# Designing a minibinder against a capsule biosynthesis phosphatase

A proline set within a helix is the most distinctive residue at this site on the target, a capsule biosynthesis phosphatase from Pseudomonadota. From that helix, the site continues through a loop to an exposed strand. All structures and outcomes here are model predictions, and experiments might show something different.

Target sequence: MIETEKALVVDVDGTLCAIKRPDESYADMVPEPRMLARLRALHAEGWHIILSSARGMRSNDGNVGRIGKTAAPGMLQWLIEHEIPFDELHLAKPWPGRQGFYVDDRSVRPREFLQLSLEELNALVDRDRVARSFAETGSAEEDRS

Starting binder, 80 residues: QKSVTLRINDDGSPSVASASSEEARAYAEELIKELAKKYDPKSMAYLKELLRRLGEQGFPIVIVITPEGYKAMVENAKAQ

Co-folded model of the target and the binder:
């Protein structure tokens, strides 16, 4: 549960490390160094870090119990071995499929997270979220740049 | 709707932080005691087996960790 105003909900595969190839093992995946460094810095500043992963949702047909059996033990071990900072671990987030997306006003892409200040990230969220007056303009928060 | 949230205590061992029902809590707490007979509760092997067994029962898994619990878990894993 989030008990603070400052939390990061962070994906693992494709965010903290590369997407695993079929001939690789999750145990051998290497954390992306810039993401790890930024998470460590923010954690040290008091940010609450929640890791949220869909790992195993496709391969287990979305069965939560099977995900706990197959994905959770290895992921916990990997996180601890690489000393990835986190306060909570949540498995079984919905997997959007090979062609799907997560759509959320508070989400940012890994590159944006690495390149922008927290102030700039907040500005991006404010610019792009659904506007209160969207019905009046059809493009109230439109940005052509 | 069976669910359990595990807390990693300051010494690195797990306990039940919350559960969807008294039945779910009792099951998880008994499992923790049962596995402690075979595994060191501070070991990664214990945590992995606990997660595996809870997963077999269909519990959604959330893990919460205190700063001291995190440090202990890292130290315990290195000692293994």

At the start, the binder's second helix lay against the target's Pro73 and Leu76. Its third strand paired with the target's strand at Asp87 and Leu89, and its third helix covered Ile80 and the adjoining loop. Each mutant was built on the best design so far, called the baseline, and compared with it.

## The binder's helices and pairing strand

The first mutation was Ala77Pro, in the binder's third helix, where alanine had only grazed the target's Ile80. Binding was predicted to drop, and the baseline was kept. Proline made no steady target contact, and although the binder's Glu56 gained a salt bridge to the target's Lys69, its Lys78 lost one to Glu83. Proline lacks a backbone NH and may have distorted this helix.

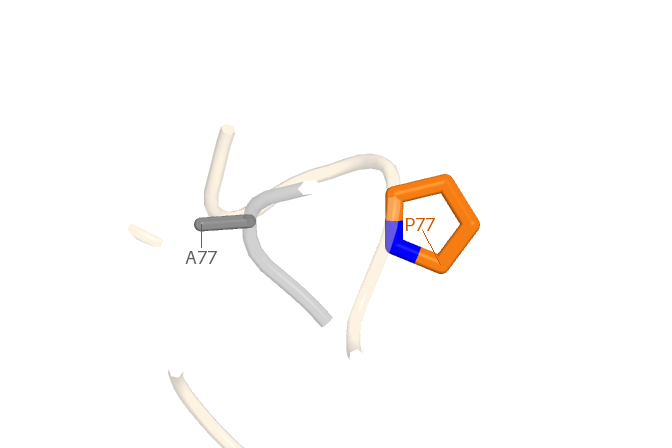
Ala77Pro is shown with the old binder laid onto the new pose, the old side chain gray and the new orange; target residues, blue in close-ups, are too distant to be drawn here. Throughout, dashed lines are the polar contacts of just the one model drawn; a bond that most other predictions lack is treated as absent in the text.

Leu51Arg came with Ile65Ala. Leu51 had packed against the target's Ala72, Pro73 and Leu76, while Ile65 had rested on Phe86 and hydrogen-bonded through its backbone to Asp87. The model expected greatly diminished binding, so neither was kept. Arg51 only skimmed the target's Gly68, and Ala65 hardly reached Asp87. Losing nonpolar packing at either position could explain the result.

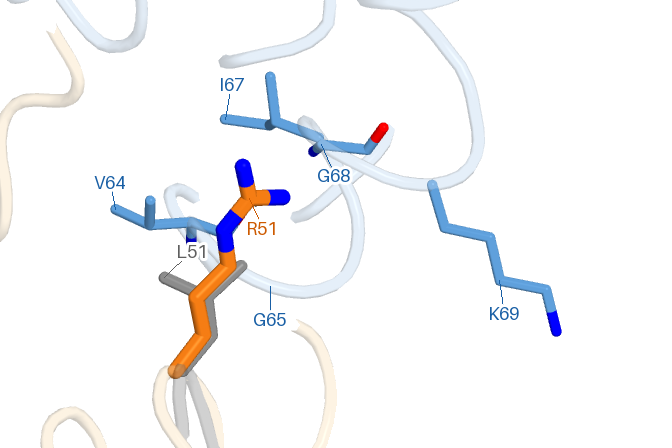
Leu51Arg is shown near the target's Val64, Gly68 and Lys69, with the old binder laid onto the new pose.

Leu47Pro and Val62Thr altered a helix residue lying on the target's Leu76 and a strand residue lying on its His90. Predicted target engagement improved, and this mutant became the baseline. Both new residues kept those partners, while the binder's Lys48 added packing on the target's Gln77, and Ile65 on Asp87. The binder may have settled more closely, though neither mutation could be credited alone.

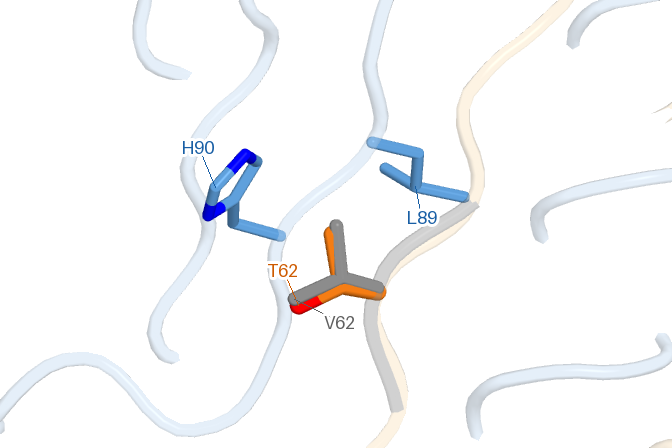
Val62Thr is shown beside the target's Leu89 and His90.

Ile61Val shortened a strand residue that had touched the target's Gly68, and Met73Leu replaced a third-helix residue on its Ile80. Computed binding stayed about level, and the baseline stood. Val61 brushed the target's Leu89 and Leu91, and Leu73 still met Ile80. Both swaps preserved nonpolar character, which probably explained the tolerance.

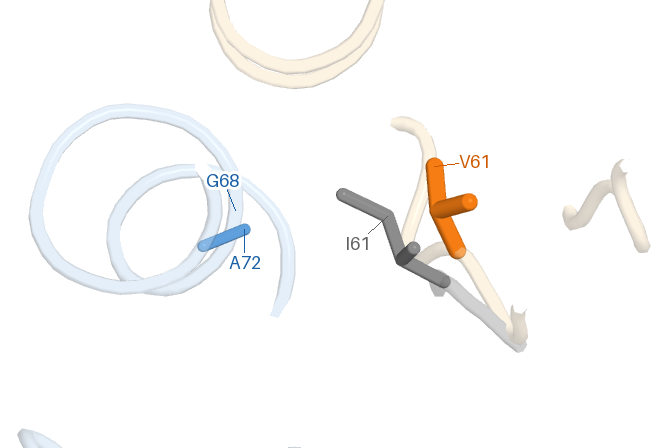
Ile61Val is shown near the target's Gly68 and Ala72.

## The target's Val64 and Pro73 surfaces

Gly55Met was combined with Ile61Val. Gly55, in the second helix, had lightly touched the target's Gly65, Arg66, Gly68 and Lys69, and Ile61 had packed on Gly68. The model expected essentially unaltered binding, and neither was adopted. Met55 reached the target's Val64, Ile67, Gly68, Ala72 and Leu91 and formed a backbone hydrogen bond with Gly65, while Val61 made only glancing contacts. The binder's Leu51, however, traded Pro73 and Leu76 for Leu91, so gains and losses may have cancelled.

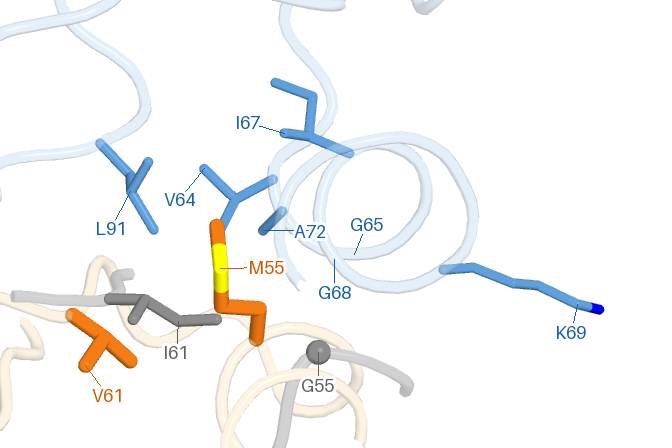
Gly55Met and Ile61Val are shown with target residues including Val64, Ile67, Ala72 and Leu91.

Phe59Tyr and Pro60Lys lay where the binder's loop entered its third strand. Phe59 had grazed the target's Val64, and Pro60 had packed against it. Predicted engagement rose, and both were carried forward. Tyr59 brushed the target's Val64 and Gly65, and Lys60 stayed on Val64. Such small contact changes did not explain the gain.

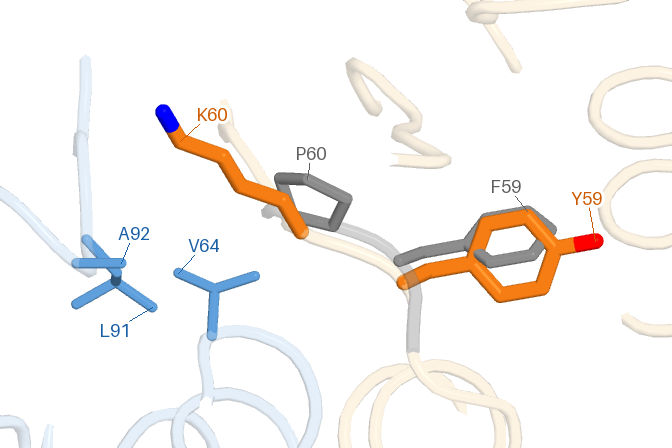
Pro60Lys and Phe59Tyr are shown near the target's Val64, Leu91 and Ala92.

Lys48Met was paired with Met73Leu. Lys48 had packed on the target's Pro73 and Gln77 and hydrogen-bonded to the latter, while Met73 had touched Ile80. Binding was predicted to hold roughly steady, leaving the baseline unchanged. Both replacements kept their packing partners. The hydrogen bond disappeared, but the binder's Glu56 gained a salt bridge to the target's Lys69. Methionine probably stood in for lysine's flexible hydrocarbon stem.

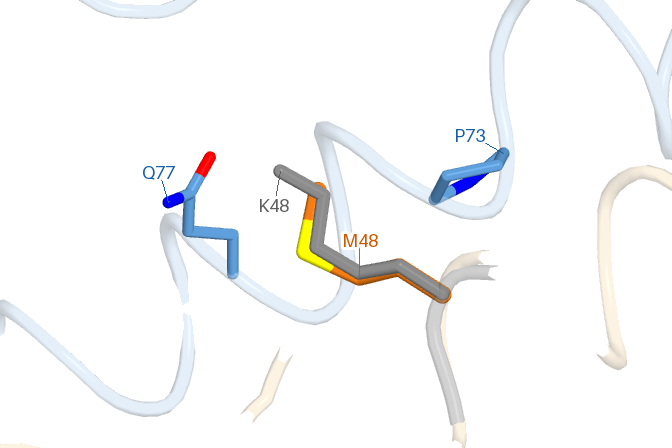
Lys48Met is shown against the target's Pro73 and Gln77.

Leu51Pro and Lys60Arg replaced the leucine on the target's Ala72, Pro73 and Leu76 and the lysine on its Val64. The model expected much weaker binding, and the pair was dropped. Arg60 added packing on the target's Ala92 and hydrogen bonds to the backbone of Leu91 and Ala92, but Pro51 only grazed Gly68, Lys69 and Ala72. Lost leucine packing seemed the likelier cause, as it had also accompanied Leu51Arg, though neither was tested alone.

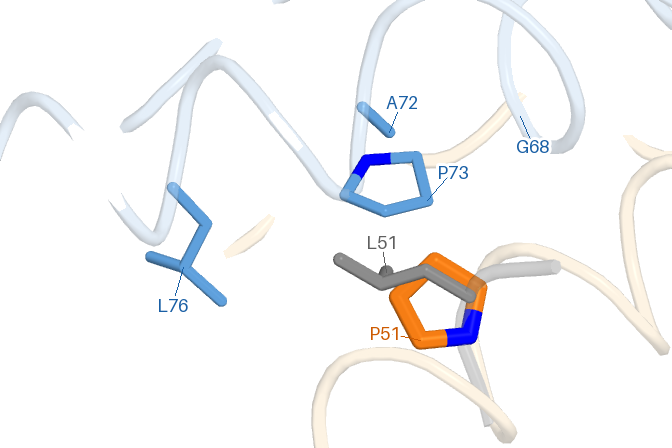
Leu51Pro is shown near the target's Gly68, Ala72, Pro73 and Leu76.

Lys48Phe and Lys60Phe put aromatic rings where lysines had met the target's Pro73 and Gln77, and its Val64, respectively. Predicted engagement fell far below the baseline, which was retained. Phe48 kept its packing without the hydrogen bond, and Phe60 touched the target's Val64 and Ala92. The binder's Met44 and Pro47 both lost the target's Leu76, suggesting that added bulk had displaced the second helix.

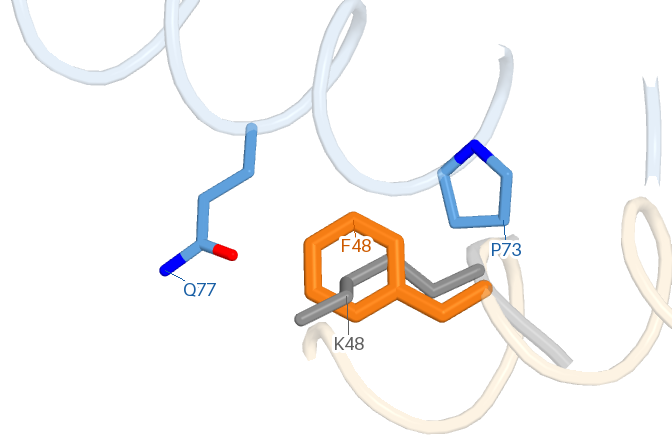
Lys48Phe is shown against the target's Pro73 and Gln77.

## The target's loop and Leu76 patch

Tyr70Asn changed a third-helix residue that had packed on the target's Ile80 and the loop from Glu83 to Phe86, hydrogen-bonding to the backbone of Glu83 and Ile84. Binding was predicted to rise, and the mutant became the baseline. Asn70 only skimmed the target's Ile80, Ile84, Pro85 and Phe86. The contacts did not account for this, although the large ring may have imposed strain.

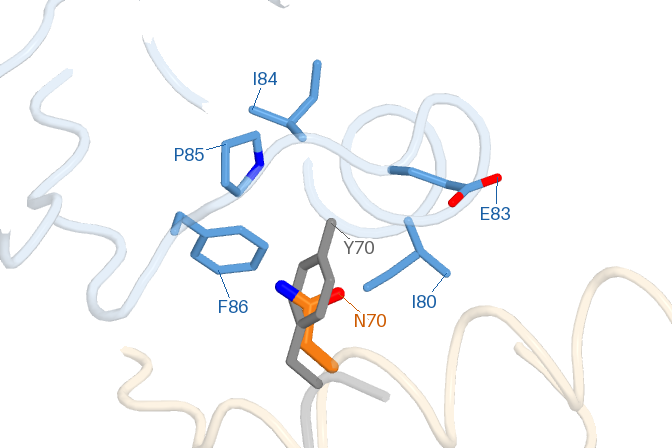
Tyr70Asn is shown beside the target's Ile80 and its loop from Glu83 to Phe86.

Met44Tyr and Lys48Leu both lay in the second helix. Met44 had covered the target's Leu76, Gln77 and Ile80, and Lys48 had met Pro73 and Gln77. The model expected sharply diminished binding, so both were discarded. Tyr44 kept the target's Gln77 and hydrogen-bonded to Glu81, but left Leu76 and Ile80. Leu48 reached Leu76 but lost the hydrogen bond to Gln77, and the binder's Pro47 came away from Leu76. The rearranged packing probably fitted less well.

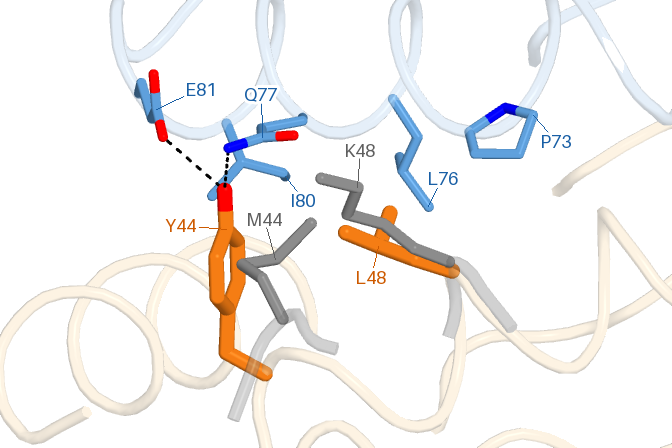
Met44Tyr and Lys48Leu are shown with the target's Pro73, Leu76, Gln77, Ile80 and Glu81.

Pro47Ala replaced the binder's proline on the target's Leu76. Predicted engagement was reduced, and proline stayed. Alanine scarcely reached Leu76, and the binder's Val74 lost the target's Ile80. Proline's compact ring apparently offered a fit that a methyl group could not.

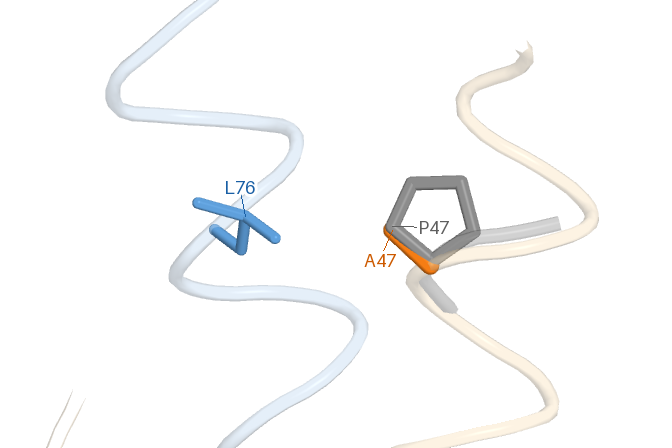
Pro47Ala is shown beside the target's Leu76.

## The strand edge and neighboring helices

Ile63Met came with Val74Ile. Ile63 had packed on the target's Leu76 and Leu89, with a backbone hydrogen bond to Leu89, and Val74 had touched Ile80 and Glu83. Computed binding stayed about level, and neither was kept. Met63 preserved those interactions, Ile74 retained only Glu83, and the binder's Arg52 gained a backbone hydrogen bond to the target's Gly68. The intact strand pairing likely helped accommodate the swaps.

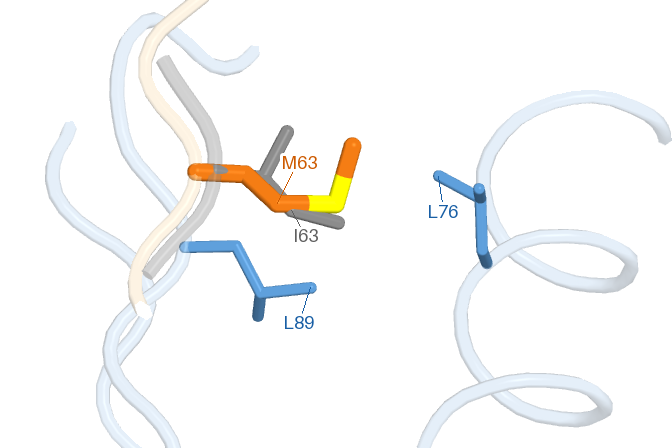
Ile63Met is shown against the target's Leu76 and Leu89.

Gly55Glu added an acidic side chain where the binder's glycine had grazed the target's Gly65, Arg66, Gly68 and Lys69. The model expected far poorer binding, and glycine stayed. The mutant could not be placed reliably on the target, leaving the cause uncertain. Since methionine had been accommodated among largely nonpolar neighbors, burying a charge seemed a likelier problem than size alone.

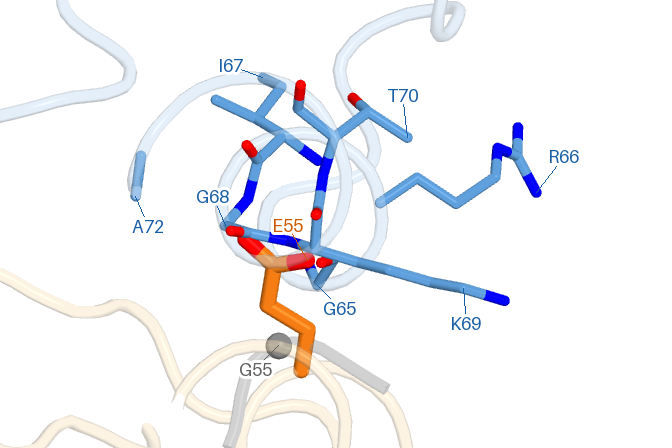
Gly55Glu is shown laid onto the baseline's pose, near target residues including Arg66, Ile67, Gly68 and Lys69.

Pro47Met and Lys60Met replaced residues resting on the target's Leu76 and Val64, respectively. Predicted engagement declined, and the baseline held. Each methionine kept the same partner, so the contacts neither explained the loss nor showed which mutation caused it.

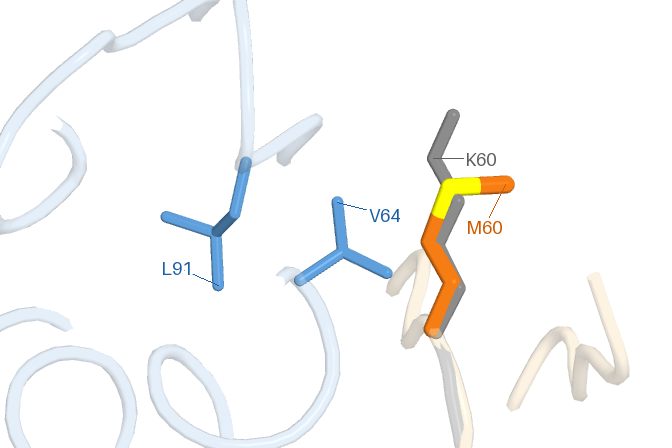
Lys60Met is shown near the target's Val64 and Leu91.

Val64Thr changed a binder strand residue that had packed against the target's Glu88. Binding was predicted to stay about level, and valine was retained. Threonine still met Glu88, although the binder's Ile63 lost the target's Leu76. Its similar branched shape probably suited this polar neighborhood equally well.

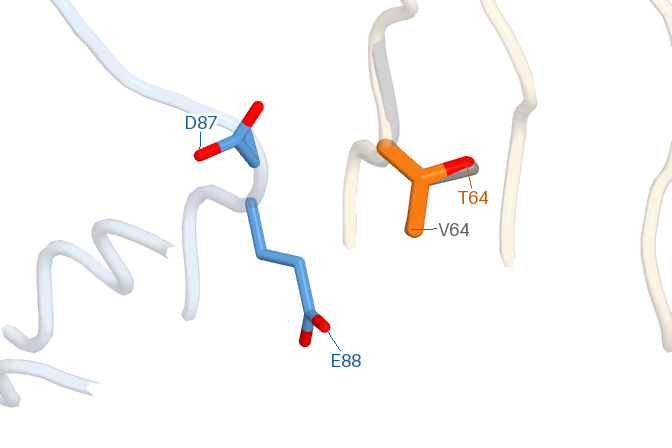
The binder's Val64Thr is shown beside the target's Asp87 and Glu88.

## The whole interface

The best design carried Leu47Pro, Phe59Tyr, Pro60Lys, Val62Thr and Tyr70Asn. Its predicted binding was far better than that of the starting binder, and its interface was modelled with confidence.

Final sequence: QKSVTLRINDDGSPSVASASSEEARAYAEELIKELAKKYDPKSMAYPKELLRRLGEQGYKITIVITPEGNKAMVENAKAQ

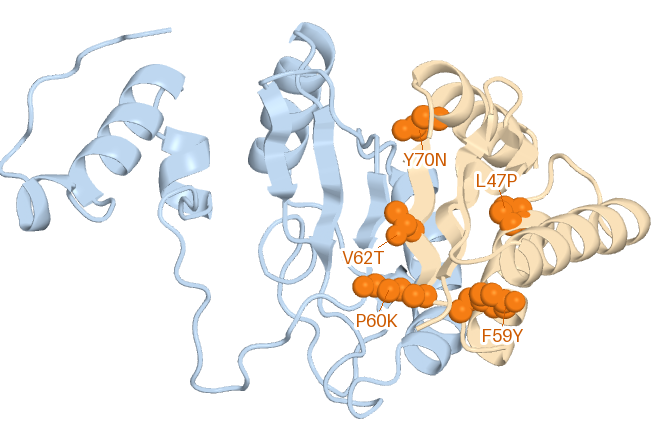
The final complex is shown with the target pale blue, the binder pale orange and side chains that differ from the start as orange spheres.

The predictions favored nonpolar cover for the target's helix around Pro73, Leu76 and Ile80, supplied by the binder's Met44, Pro47 and Leu51, with a flexible lysine or methionine at position 48. They also favored keeping backbone pairing to the target's Leu89 and Asp87 through nonpolar residues at binder positions 63 and 65, while positions 62 and 64 accepted threonine.

Around that core, the preferred binder had Tyr59 and Lys60 near the target's Val64 and the smaller, polar Asn70 by its loop. Glu56 and Lys78 formed salt bridges with the target's Lys69 and Glu83. The model disfavored glutamate at binder position 55, proline at 77 and alanine at 47. With less certainty, because the mutations came in pairs, it also disfavored replacing Leu51, shrinking Ile65 or putting aromatic rings at 44, 48 or 60. Added contacts did not reliably improve predicted binding, especially when packing on the target's Leu76 was lost.